Antibody Fv mutations against the HD domain protein of Hoylesella buccalis

A tyrosine stands out from a helix of the target, the HD domain protein of Hoylesella buccalis, just past a stretch rich in aspartate and glutamate. The binder is an antibody Fv whose heavy and light chains both reach this site. All structures and effects on binding described here are computed, and none is measured.

Target sequence: MNNFDELRDKAMQIATEVHKTQVDKGGKPYIGHPLRVEKLCQDDDSKIVALLHDTIEDGDITAEYLLTQGFPTYIVDAVLSVSRNKGEDYFDFIQRSKANPIGRIG

Starting design: VH: EVQLLESGGGLVQPGGSLRLSCAASGFIEGPIKMTWVRQAPGKGLEWVSSIITVFGNTYYADSVKGRFTISRDNSKNTLYLQMNSLRAEDTAVYYCAKRVKGIYRDEREYLWGRGTLVTVSS VL: DIQMTQSPSSLSASVGDRVTITCRASQSIYNLLNWYQQKPGKAPKLLIYAADDLQSGVPSRFSGSGSGTDFTLTISSLQPEDFATYYCQQRLSLVNTFGQGTKLEIK

The two are predicted to dock like this:
Amino acid sequence: MNNFDELRDKAMQIATEVHKTQVDKGGKPYIGHPLRVEKLCQDDDSKIVALLHDTIEDGDITAEYLLTQGFPTYIVDAVLSVSRNKGEDYFDFIQRSKANPIGRIG
Amino acid sequence: EVQLLESGGGLVQPGGSLRLSCAASGFIEGPIKMTWVRQAPGKGLEWVSSIITVFGNTYYADSVKGRFTISRDNSKNTLYLQMNSLRAEDTAVYYCAKRVKGIYRDEREYLWGRGTLVTVSS
Amino acid sequence: DIQMTQSPSSLSASVGDRVTITCRASQSIYNLLNWYQQKPGKAPKLLIYAADDLQSGVPSRFSGSGSGTDFTLTISSLQPEDFATYYCQQRLSLVNTFGQGTKLEIK
Repeated sequence: MNNFDELRDKAMQIATEVHKTQVDKGGKPYIGHPLRVEKLCQDDDSKIVALLHDTIEDGDITAEYLLTQGFPTYIVDAVLSVSRNKGEDYFDFIQRSKANPIGRIG
Repeated sequence: EVQLLESGGGLVQPGGSLRLSCAASGFIEGPIKMTWVRQAPGKGLEWVSSIITVFGNTYYADSVKGRFTISRDNSKNTLYLQMNSLRAEDTAVYYCAKRVKGIYRDEREYLWGRGTLVTVSS
Repeated sequence: DIQMTQSPSSLSASVGDRVTITCRASQSIYNLLNWYQQKPGKAPKLLIYAADDLQSGVPSRFSGSGSGTDFTLTISSLQPEDFATYYCQQRLSLVNTFGQGTKLEIK
């Protein structure tokens, strides 16, 4: 009874709201970025982290807010770790997350 | 140039009520989180209440829980603070605050209104 | 609630001095810390967000550092307009607590 579909839908709702007026450097809707990163992820947890990874910085979302929405602590820790490691390549993040427990970055 | 303006402050007796408003000019989209912060005369900043728009969640400092209610009008992008059962310790300048999003991701500014004074005195 | 403790509570310094103000959180807040400047009768002004990111329009003499529980605001060469009260604020929890403030005065 995995609730990945519920968590992904909620992550998508939050990311959509946070990014809905933002554009990338090419002038395209910014929401395309987390969606592209999500497509590169191979596991469910990384997909959710990819959708949420800019929401704290870009949307004034707090870690506690994400917890109240039902995201597990290890997902929220992973989102915080990606935010803390500015400039980190998303590919390197995915590989590092697989090698270490999510939430032990930095 | 987005500006926040608080209104509704004034002198009120203990036990009374006031409703504060925070209006914004030039908001294109409602913020994810809107906040009230207060400052008693000569004292530091105290977080009072926040509302998170995605699912309508509201949060309150213990000192005001059950007496204050934060709300917003989505159609007007106006933030409200209903203050009931006011006490002398609620005397403060009340500020509203929100983040202004730029067109590009790394453009940001966190706006504060200029505050409205609430005085609770016999 | 996450408690934020600033040090010192007040500080006297001269123009040109290097000033440091510290902020300690009661638990890790990662890099989710803002610094604000407030002058008498005015609303707070954001200086630093995410512990070390300088807000647009803020002079480069201001810098922030730290992560986890210990954070520092530094003014490299104090100017007359920098005499104010400084607050830190954590952004990890829904209750975005402030430190008690540090008043910076002219010596």

Numbering runs sequentially along each chain and follows no antibody scheme. Binder residues are marked heavy or light, and unmarked residues are the target's.

The first mutant is heavy Lys33→Gln/Tyr59→Leu/Arg99→Asn with light Leu92→Thr. Heavy Arg99, in CDR-H3, hydrogen-bonds to the backbone of Glu57 and Asp58. Light Leu92, in CDR-L3, pairs its backbone with Ala63 and Glu64 and rests against Leu80. Heavy Lys33 and heavy Tyr59 only graze the target. Under these mutations, the interface is predicted to become weaker, so the starting design remains the running best. The mutant cannot be placed reliably on the target. Removing positive charges near an acidic surface may contribute, but no single mutation can be blamed.

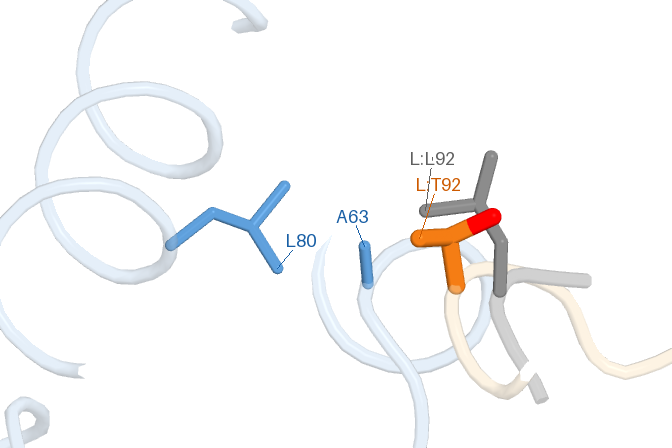
Light Leu92→Thr beside Ala63 and Leu80, with the old side chain in gray, the new one in orange and target residues in blue. Only one of the repeated predictions is pictured each time, with dashes for its possible hydrogen bonds; the text counts only contacts that most of the models share.

Heavy Ile103→Gly comes with light Asn31→Val/Ser93→Arg/Leu94→Tyr. Heavy Ile103 makes a backbone hydrogen bond with Val23, and light Leu94 lies against Glu64 and Tyr65, while the other two residues are peripheral. Versus the running best, this variant is probably the weaker binder, and it is dropped. Its bound position is uncertain. Glycine might loosen CDR-H3, or the larger side chains might crowd CDR-L3.

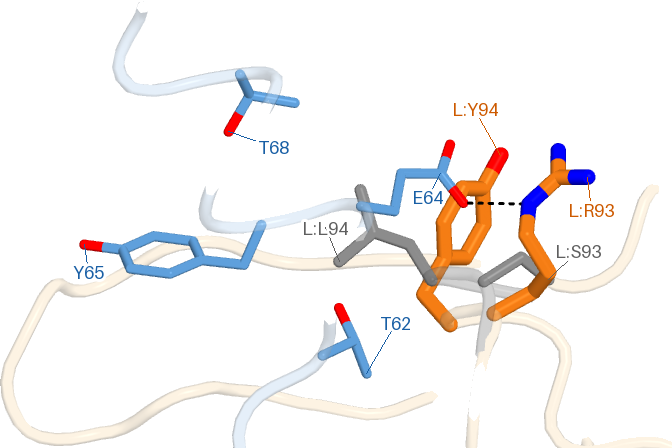
Light Ser93→Arg/Leu94→Tyr with Thr62, Glu64, Tyr65 and Thr68.

Heavy Lys33→Arg/Arg105→Pro alters CDR-H1 and CDR-H3. The lysine skims Asp60 and Thr62, whereas heavy Arg105 hydrogen-bonds to Tyr30 and forms salt bridges with Asp54, Glu57 and Asp58. The pair probably makes little difference to binding and is not kept. Proline has no lasting contact, but heavy Arg33 bonds to the Asp60 backbone, heavy Asn57 reaches Gln69 and heavy Tyr59 meets Tyr65. Such gains may offset the lost salt bridges.

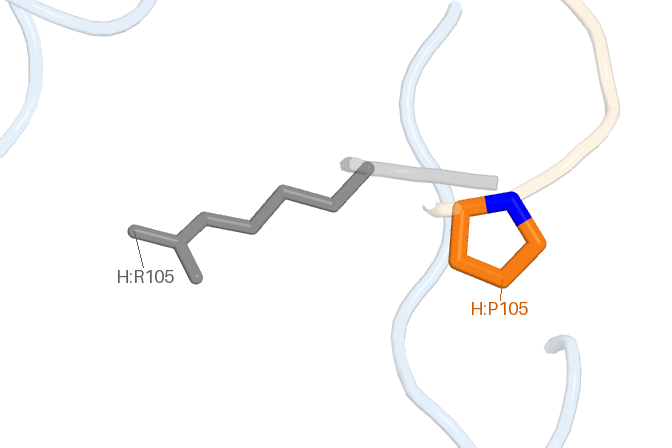
Heavy Arg105→Pro, with the old binder laid onto the new pose and no target residue near enough to draw.

Heavy Lys33→Arg/Ile103→Arg/Arg108→Lys is combined with light Arg91→Lys. Beforehand, heavy Lys33 hardly reaches Asp60, heavy Ile103 holds Val23 by its backbone, heavy Arg108 engages Asp58 and the Glu57 backbone, and light Arg91 pairs with Asp60. After these mutations, the binder is expected to hold the target more tightly, and the mutant becomes the running best. Heavy Arg33 now lies against Asp60, and heavy Arg103 adds packing on Val23 to the backbone bond. Heavy Lys108 forms a salt bridge with Glu57, while light Lys91 keeps the one with Asp60. The gain plausibly reflects a closer fit that preserves positive charge facing the acidic stretch, though the four contributions cannot be separated.

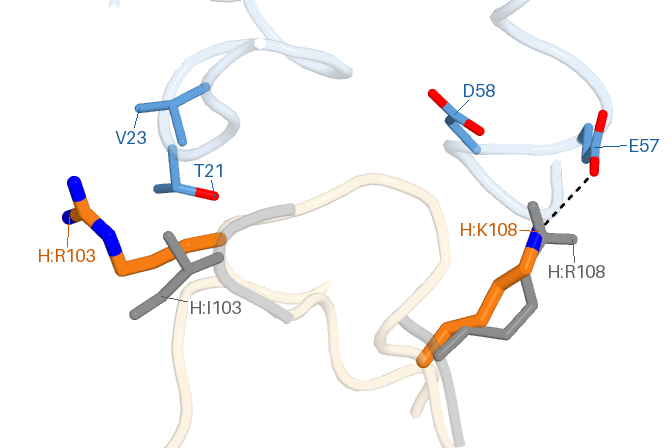
Heavy Ile103→Arg/Arg108→Lys with Thr21, Val23, Glu57 and Asp58.

Heavy Tyr59→Val/Tyr104→Phe replaces two tyrosines, the first now resting on Tyr65 and the second on Val23 and Asp24. Following these mutations, the target is predicted to be bound worse than by the running best, which stays. Phenylalanine preserves the packing, but valine loses Tyr65, and heavy Asn57 lets go of Gln69. The likelier cause is that valine is too short to stand in for the ring.

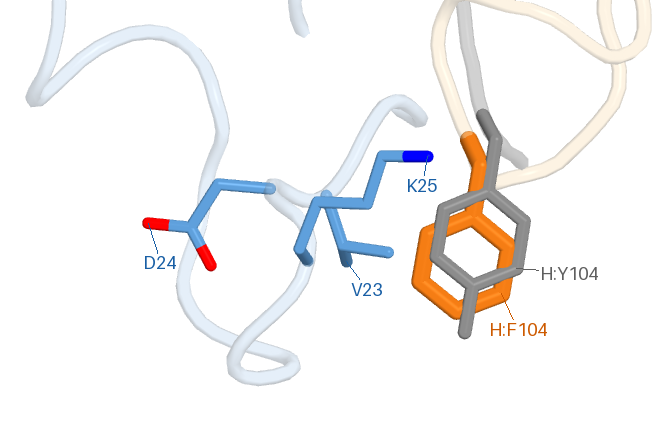
Heavy Tyr104→Phe with Val23, Asp24 and Lys25.

The next mutant is heavy Val54→Lys/Asn57→Gln/Asp106→Trp with light Ser93→Lys. In CDR-H2, heavy Val54 sits against Ile14 and Glu17, and heavy Asn57 touches Tyr65 and bonds to Gln69. The other two make only glancing contact. Under this set, the modelled interface becomes weaker, and nothing is carried forward. Heavy Lys54 lands near the like charge of Lys20, heavy Gln57 loses the hydrogen bond, and heavy Phe55 comes away from Gln13, Ile14 and Gln69. Disturbing CDR-H2 seems to cost more than heavy Trp106 gains by leaning on Lys25.

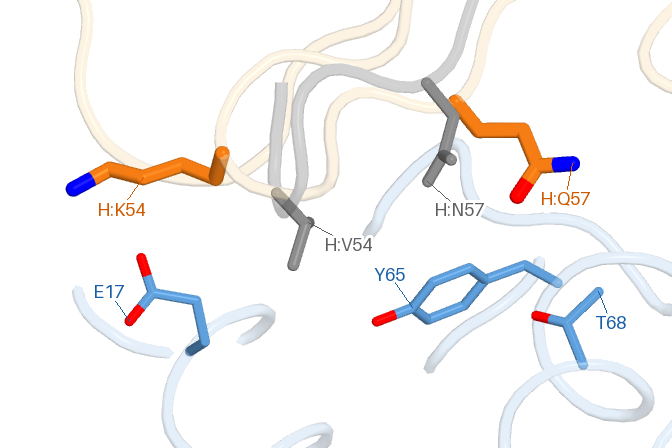
Heavy Val54→Lys/Asn57→Gln with Glu17, Tyr65 and Thr68, the old binder laid onto the new pose.

In heavy Ile52→Tyr/Lys101→Arg, the outgoing isoleucine contacts Ile61 and Tyr65, and the lysine bonds to the Val18 backbone. Versus the running best, this variant is predicted to be the stronger binder, and it takes over. Heavy Tyr52 covers the same residues, while heavy Arg101 bonds to the backbone of both Glu17 and Val18. Heavy Arg33 also gains a salt bridge with Asp60. A broader ring and a guanidinium group able to span neighboring carbonyls could both help.

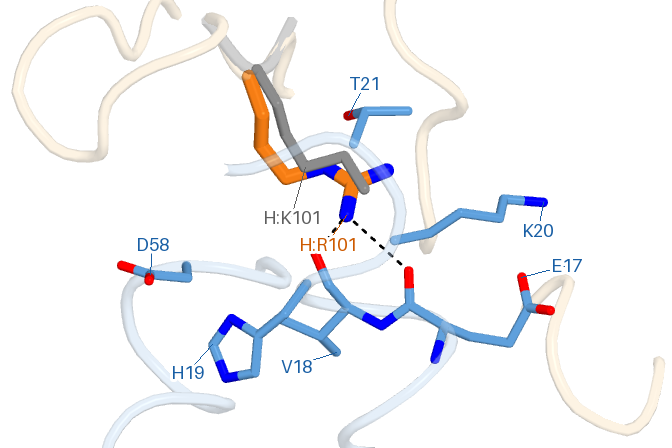
Heavy Lys101→Arg with Glu17 through Thr21 and Asp58.

Heavy Tyr52→Ile/Arg101→Lys/Arg105→Leu with light Leu94→Arg reverses those two mutations and adds two others. Heavy Arg105 pairs with Asp54, Glu57 and Asp58, and light Leu94 lies on Glu64 and Tyr65. The combination probably impairs binding severely and is discarded. No dependable complex emerges. Since an earlier mutant tolerates losing heavy Arg105, that loss alone may not explain the drop, and the reversals likely contribute.

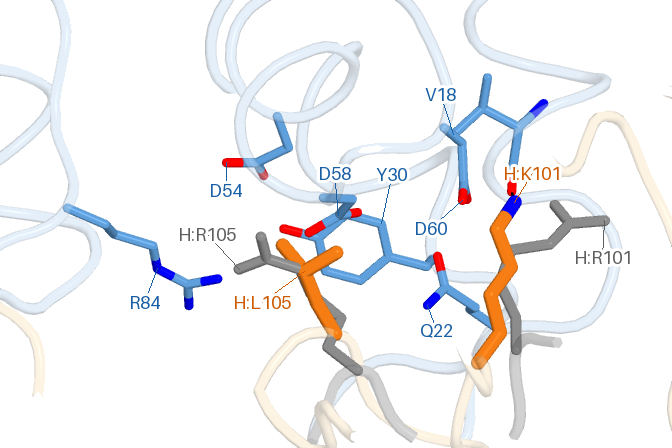
Heavy Arg101→Lys/Arg105→Leu with target residues including Val18, Tyr30, Asp54 and Asp58.

Heavy Phe55→Ile/Tyr110→Gly exchanges two aromatic residues. The phenylalanine spreads across Lys10, Gln13, Ile14 and Gln69, while the tyrosine just brushes Asp60. After these mutations, the binder is computed to hold the target far more loosely, so the running best stands. Isoleucine scarcely reaches the surface, and heavy Asn57 loses Tyr65. A flat ring seems better suited to spanning these helices, although glycine may also unsettle CDR-H3.

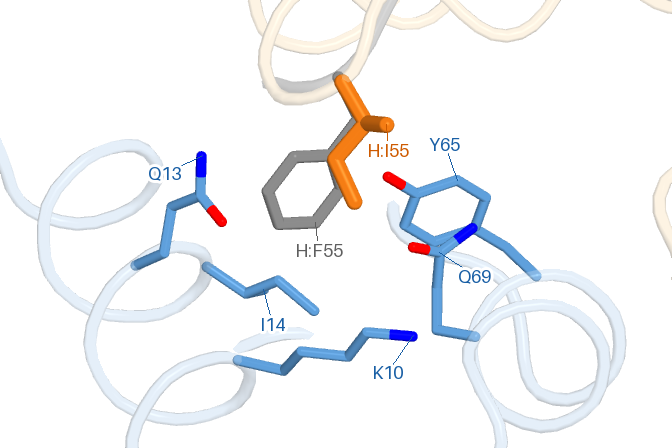
Heavy Phe55→Ile with Lys10, Gln13, Ile14, Tyr65 and Gln69.

Heavy Ile32→Thr is paired with light Ser93→Lys. The isoleucine, in CDR-H1, nestles among Glu17, Val18, Gly59 and Ile61, and the serine skims Thr62 and Glu64. Following this pair, the target is expected to be bound about as well as by the running best, which is retained. Threonine gives up Ile61 but hydrogen-bonds to the Gly59 backbone, and lysine rests on Glu64. Polar bonding appears to make up for lost packing.

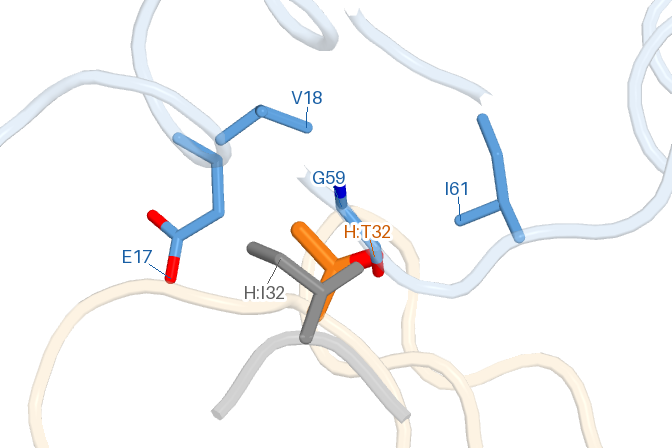
Heavy Ile32→Thr with Glu17, Val18, Gly59 and Ile61.

Light Asn31→Thr/Leu92→Val changes an asparagine at the edge of Arg84 and a leucine whose backbone pairs with Ala63 and Glu64. Under these mutations, the predicted interface becomes neither clearly stronger nor weaker, and they are not adopted. Threonine settles against Arg84, and valine keeps the backbone bonds, which presumably do not require leucine.

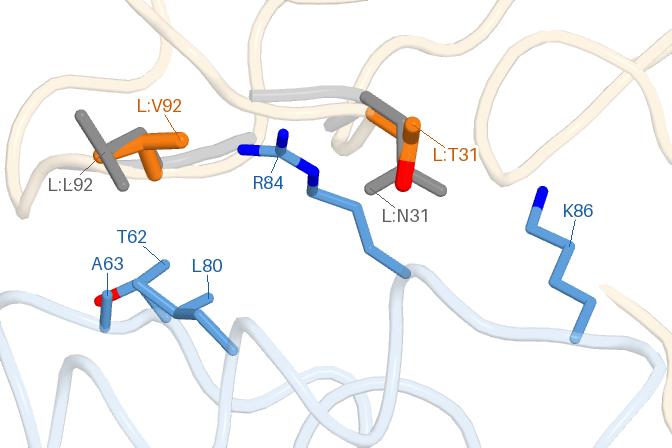
Light Asn31→Thr/Leu92→Val with Thr62, Ala63, Leu80, Arg84 and Lys86.

Heavy Tyr52→Ser with light Asp53→Ser replaces the ring on Ile61 and Tyr65 and a CDR-L2 aspartate that pairs with Lys86 but lies near the like-charged Glu57. Versus the running best, this variant is probably a much weaker binder, and it is set aside. Its placement is unresolved. Serine would be expected to lose the packing at one position and the salt bridge at the other, and either loss could matter.

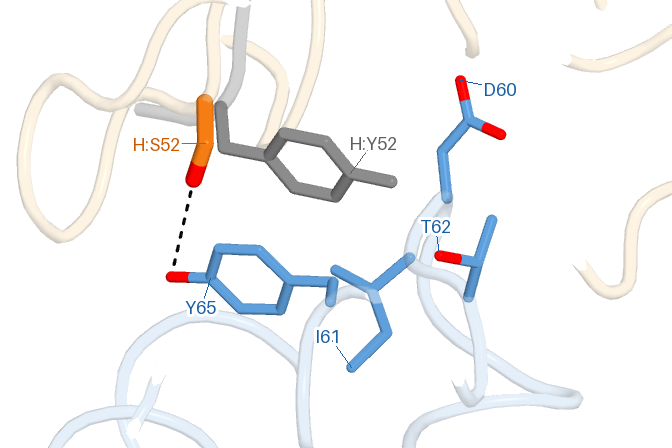
Heavy Tyr52→Ser with Asp60, Ile61, Thr62 and Tyr65.

Heavy Arg99→His comes with light Tyr49→Thr. In the running best, the arginine simply leans on Asp60, and the framework tyrosine grazes Glu57. The pair probably leaves binding much as it is and is not kept. Histidine maintains the Asp60 contact and threonine makes none, suggesting that neither original side chain is essential in this background.

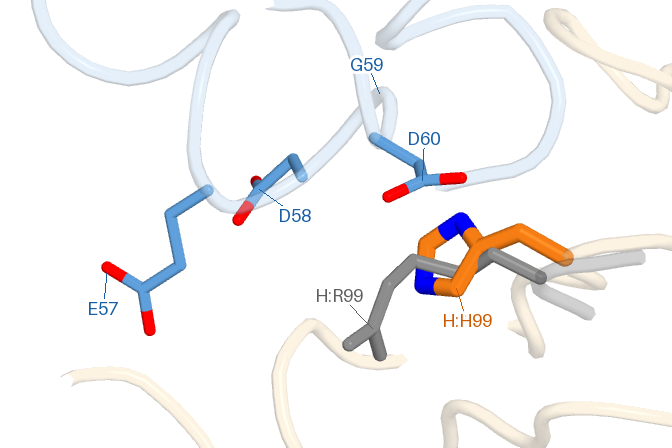
Heavy Arg99→His with Glu57, Asp58, Gly59 and Asp60.

Heavy Asn57→Asp is joined by light Leu92→Tyr. The asparagine hydrogen-bonds to Tyr65 and Gln69, and the leucine holds Ala63 and Glu64 through its backbone. After these mutations, the binder is predicted to grip the target more tightly, making this the running best. Both sets of bonds persist, light Tyr92 lays its ring on Ala63 and Leu80, and heavy Arg33 gains a bond to the Asp60 backbone. Covering that nonpolar patch is a likely benefit, though aspartate may also accept hydrogen bonds more strongly.

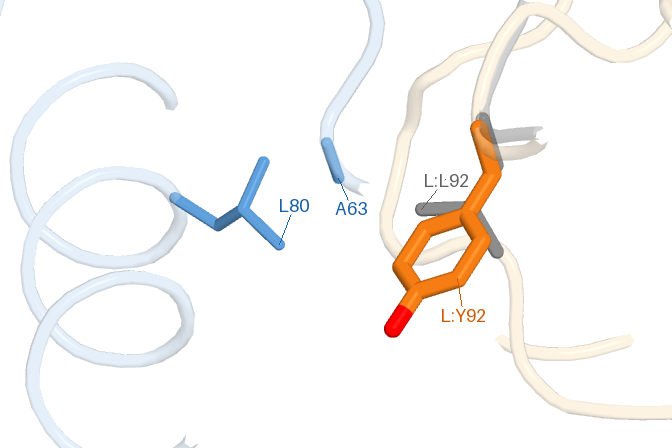
Light Leu92→Tyr with Ala63 and Leu80.

Another mutant carries heavy Asp57→Val/Asp106→Met and light Lys91→Gln/Ser93→Asn. Heavy Asp57 bonds to Tyr65 and Gln69, light Lys91 pairs with Asp60, and the others have little or no contact. Following these mutations, the target is expected to be bound far worse than by the running best, which is unchanged. There is no trustworthy bound structure to inspect, but valine's side chain cannot hydrogen-bond and glutamine cannot form a salt bridge, so both are plausible causes.

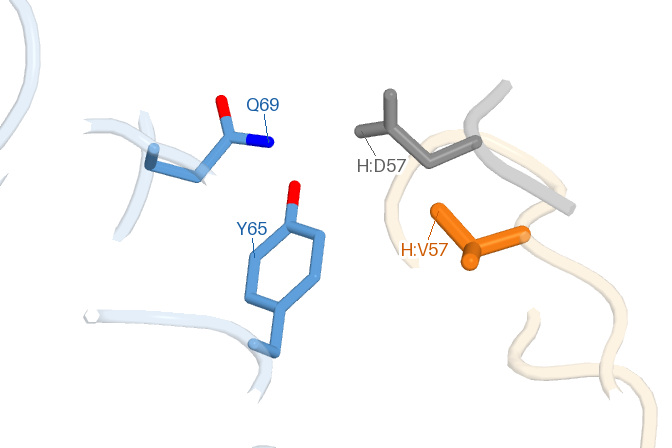
Heavy Asp57→Val with Tyr65 and Gln69.

Heavy Asp57→Asn/Arg103→Asn changes the same aspartate, along with the arginine that holds Val23 by backbone bonding and packing. Under this pair, the computed interface becomes weaker, and the mutant is dropped. Heavy Asn57 keeps the bonds to Tyr65 and Gln69, whereas heavy Asn103 loses steady contact. Releasing Val23 is the more visible explanation, but the aspartate's charge may count too.

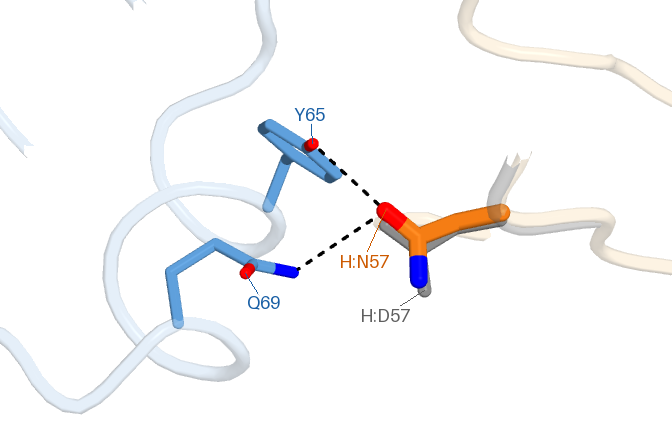
Heavy Asp57→Asn with Tyr65 and Gln69.

The best design overall carries heavy Lys33→Arg/Ile52→Tyr/Asn57→Asp/Lys101→Arg/Ile103→Arg/Arg108→Lys and light Arg91→Lys/Leu92→Tyr. It is predicted to bind far better than the start, and its interface is modelled with confidence.

Final design: VH: EVQLLESGGGLVQPGGSLRLSCAASGFIEGPIRMTWVRQAPGKGLEWVSSIYTVFGDTYYADSVKGRFTISRDNSKNTLYLQMNSLRAEDTAVYYCAKRVRGRYRDEKEYLWGRGTLVTVSS VL: DIQMTQSPSSLSASVGDRVTITCRASQSIYNLLNWYQQKPGKAPKLLIYAADDLQSGVPSRFSGSGSGTDFTLTISSLQPEDFATYYCQQKYSLVNTFGQGTKLEIK

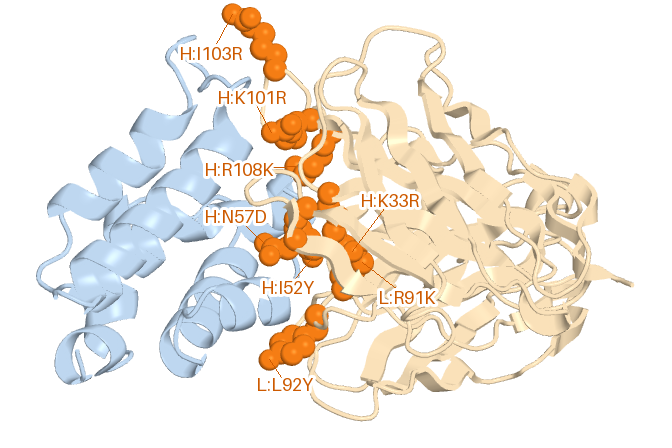
The whole final complex, with the target pale blue, the binder pale orange and side chains that differ from the start as orange spheres.

The predictions favor positive side chains facing the acidic stretch from Asp54 to Asp60, supplied here by heavy Arg33, heavy Arg105, heavy Lys108 and light Lys91. They also favor arginine at heavy 101, for the Glu17 and Val18 backbone, and at heavy 103, against Val23. Not every charge seems essential, since mutants lacking heavy Arg99 or heavy Arg105 can come out level.

On the helices, the predictions favor aromatic rings: heavy Tyr52 and heavy Tyr59 around Tyr65, heavy Phe55 across Ile14 and Gln69, and light Tyr92 over Ala63 and Leu80. Heavy 57 suits a short hydrogen-bonding side chain such as aspartate. Because every mutant combines mutations, these preferences remain inferences. The changes to avoid, by prediction, are swapping the CDR-H2 rings for smaller side chains, placing a positive charge at heavy 54 near Lys20, and shortening heavy 103 to glycine or asparagine.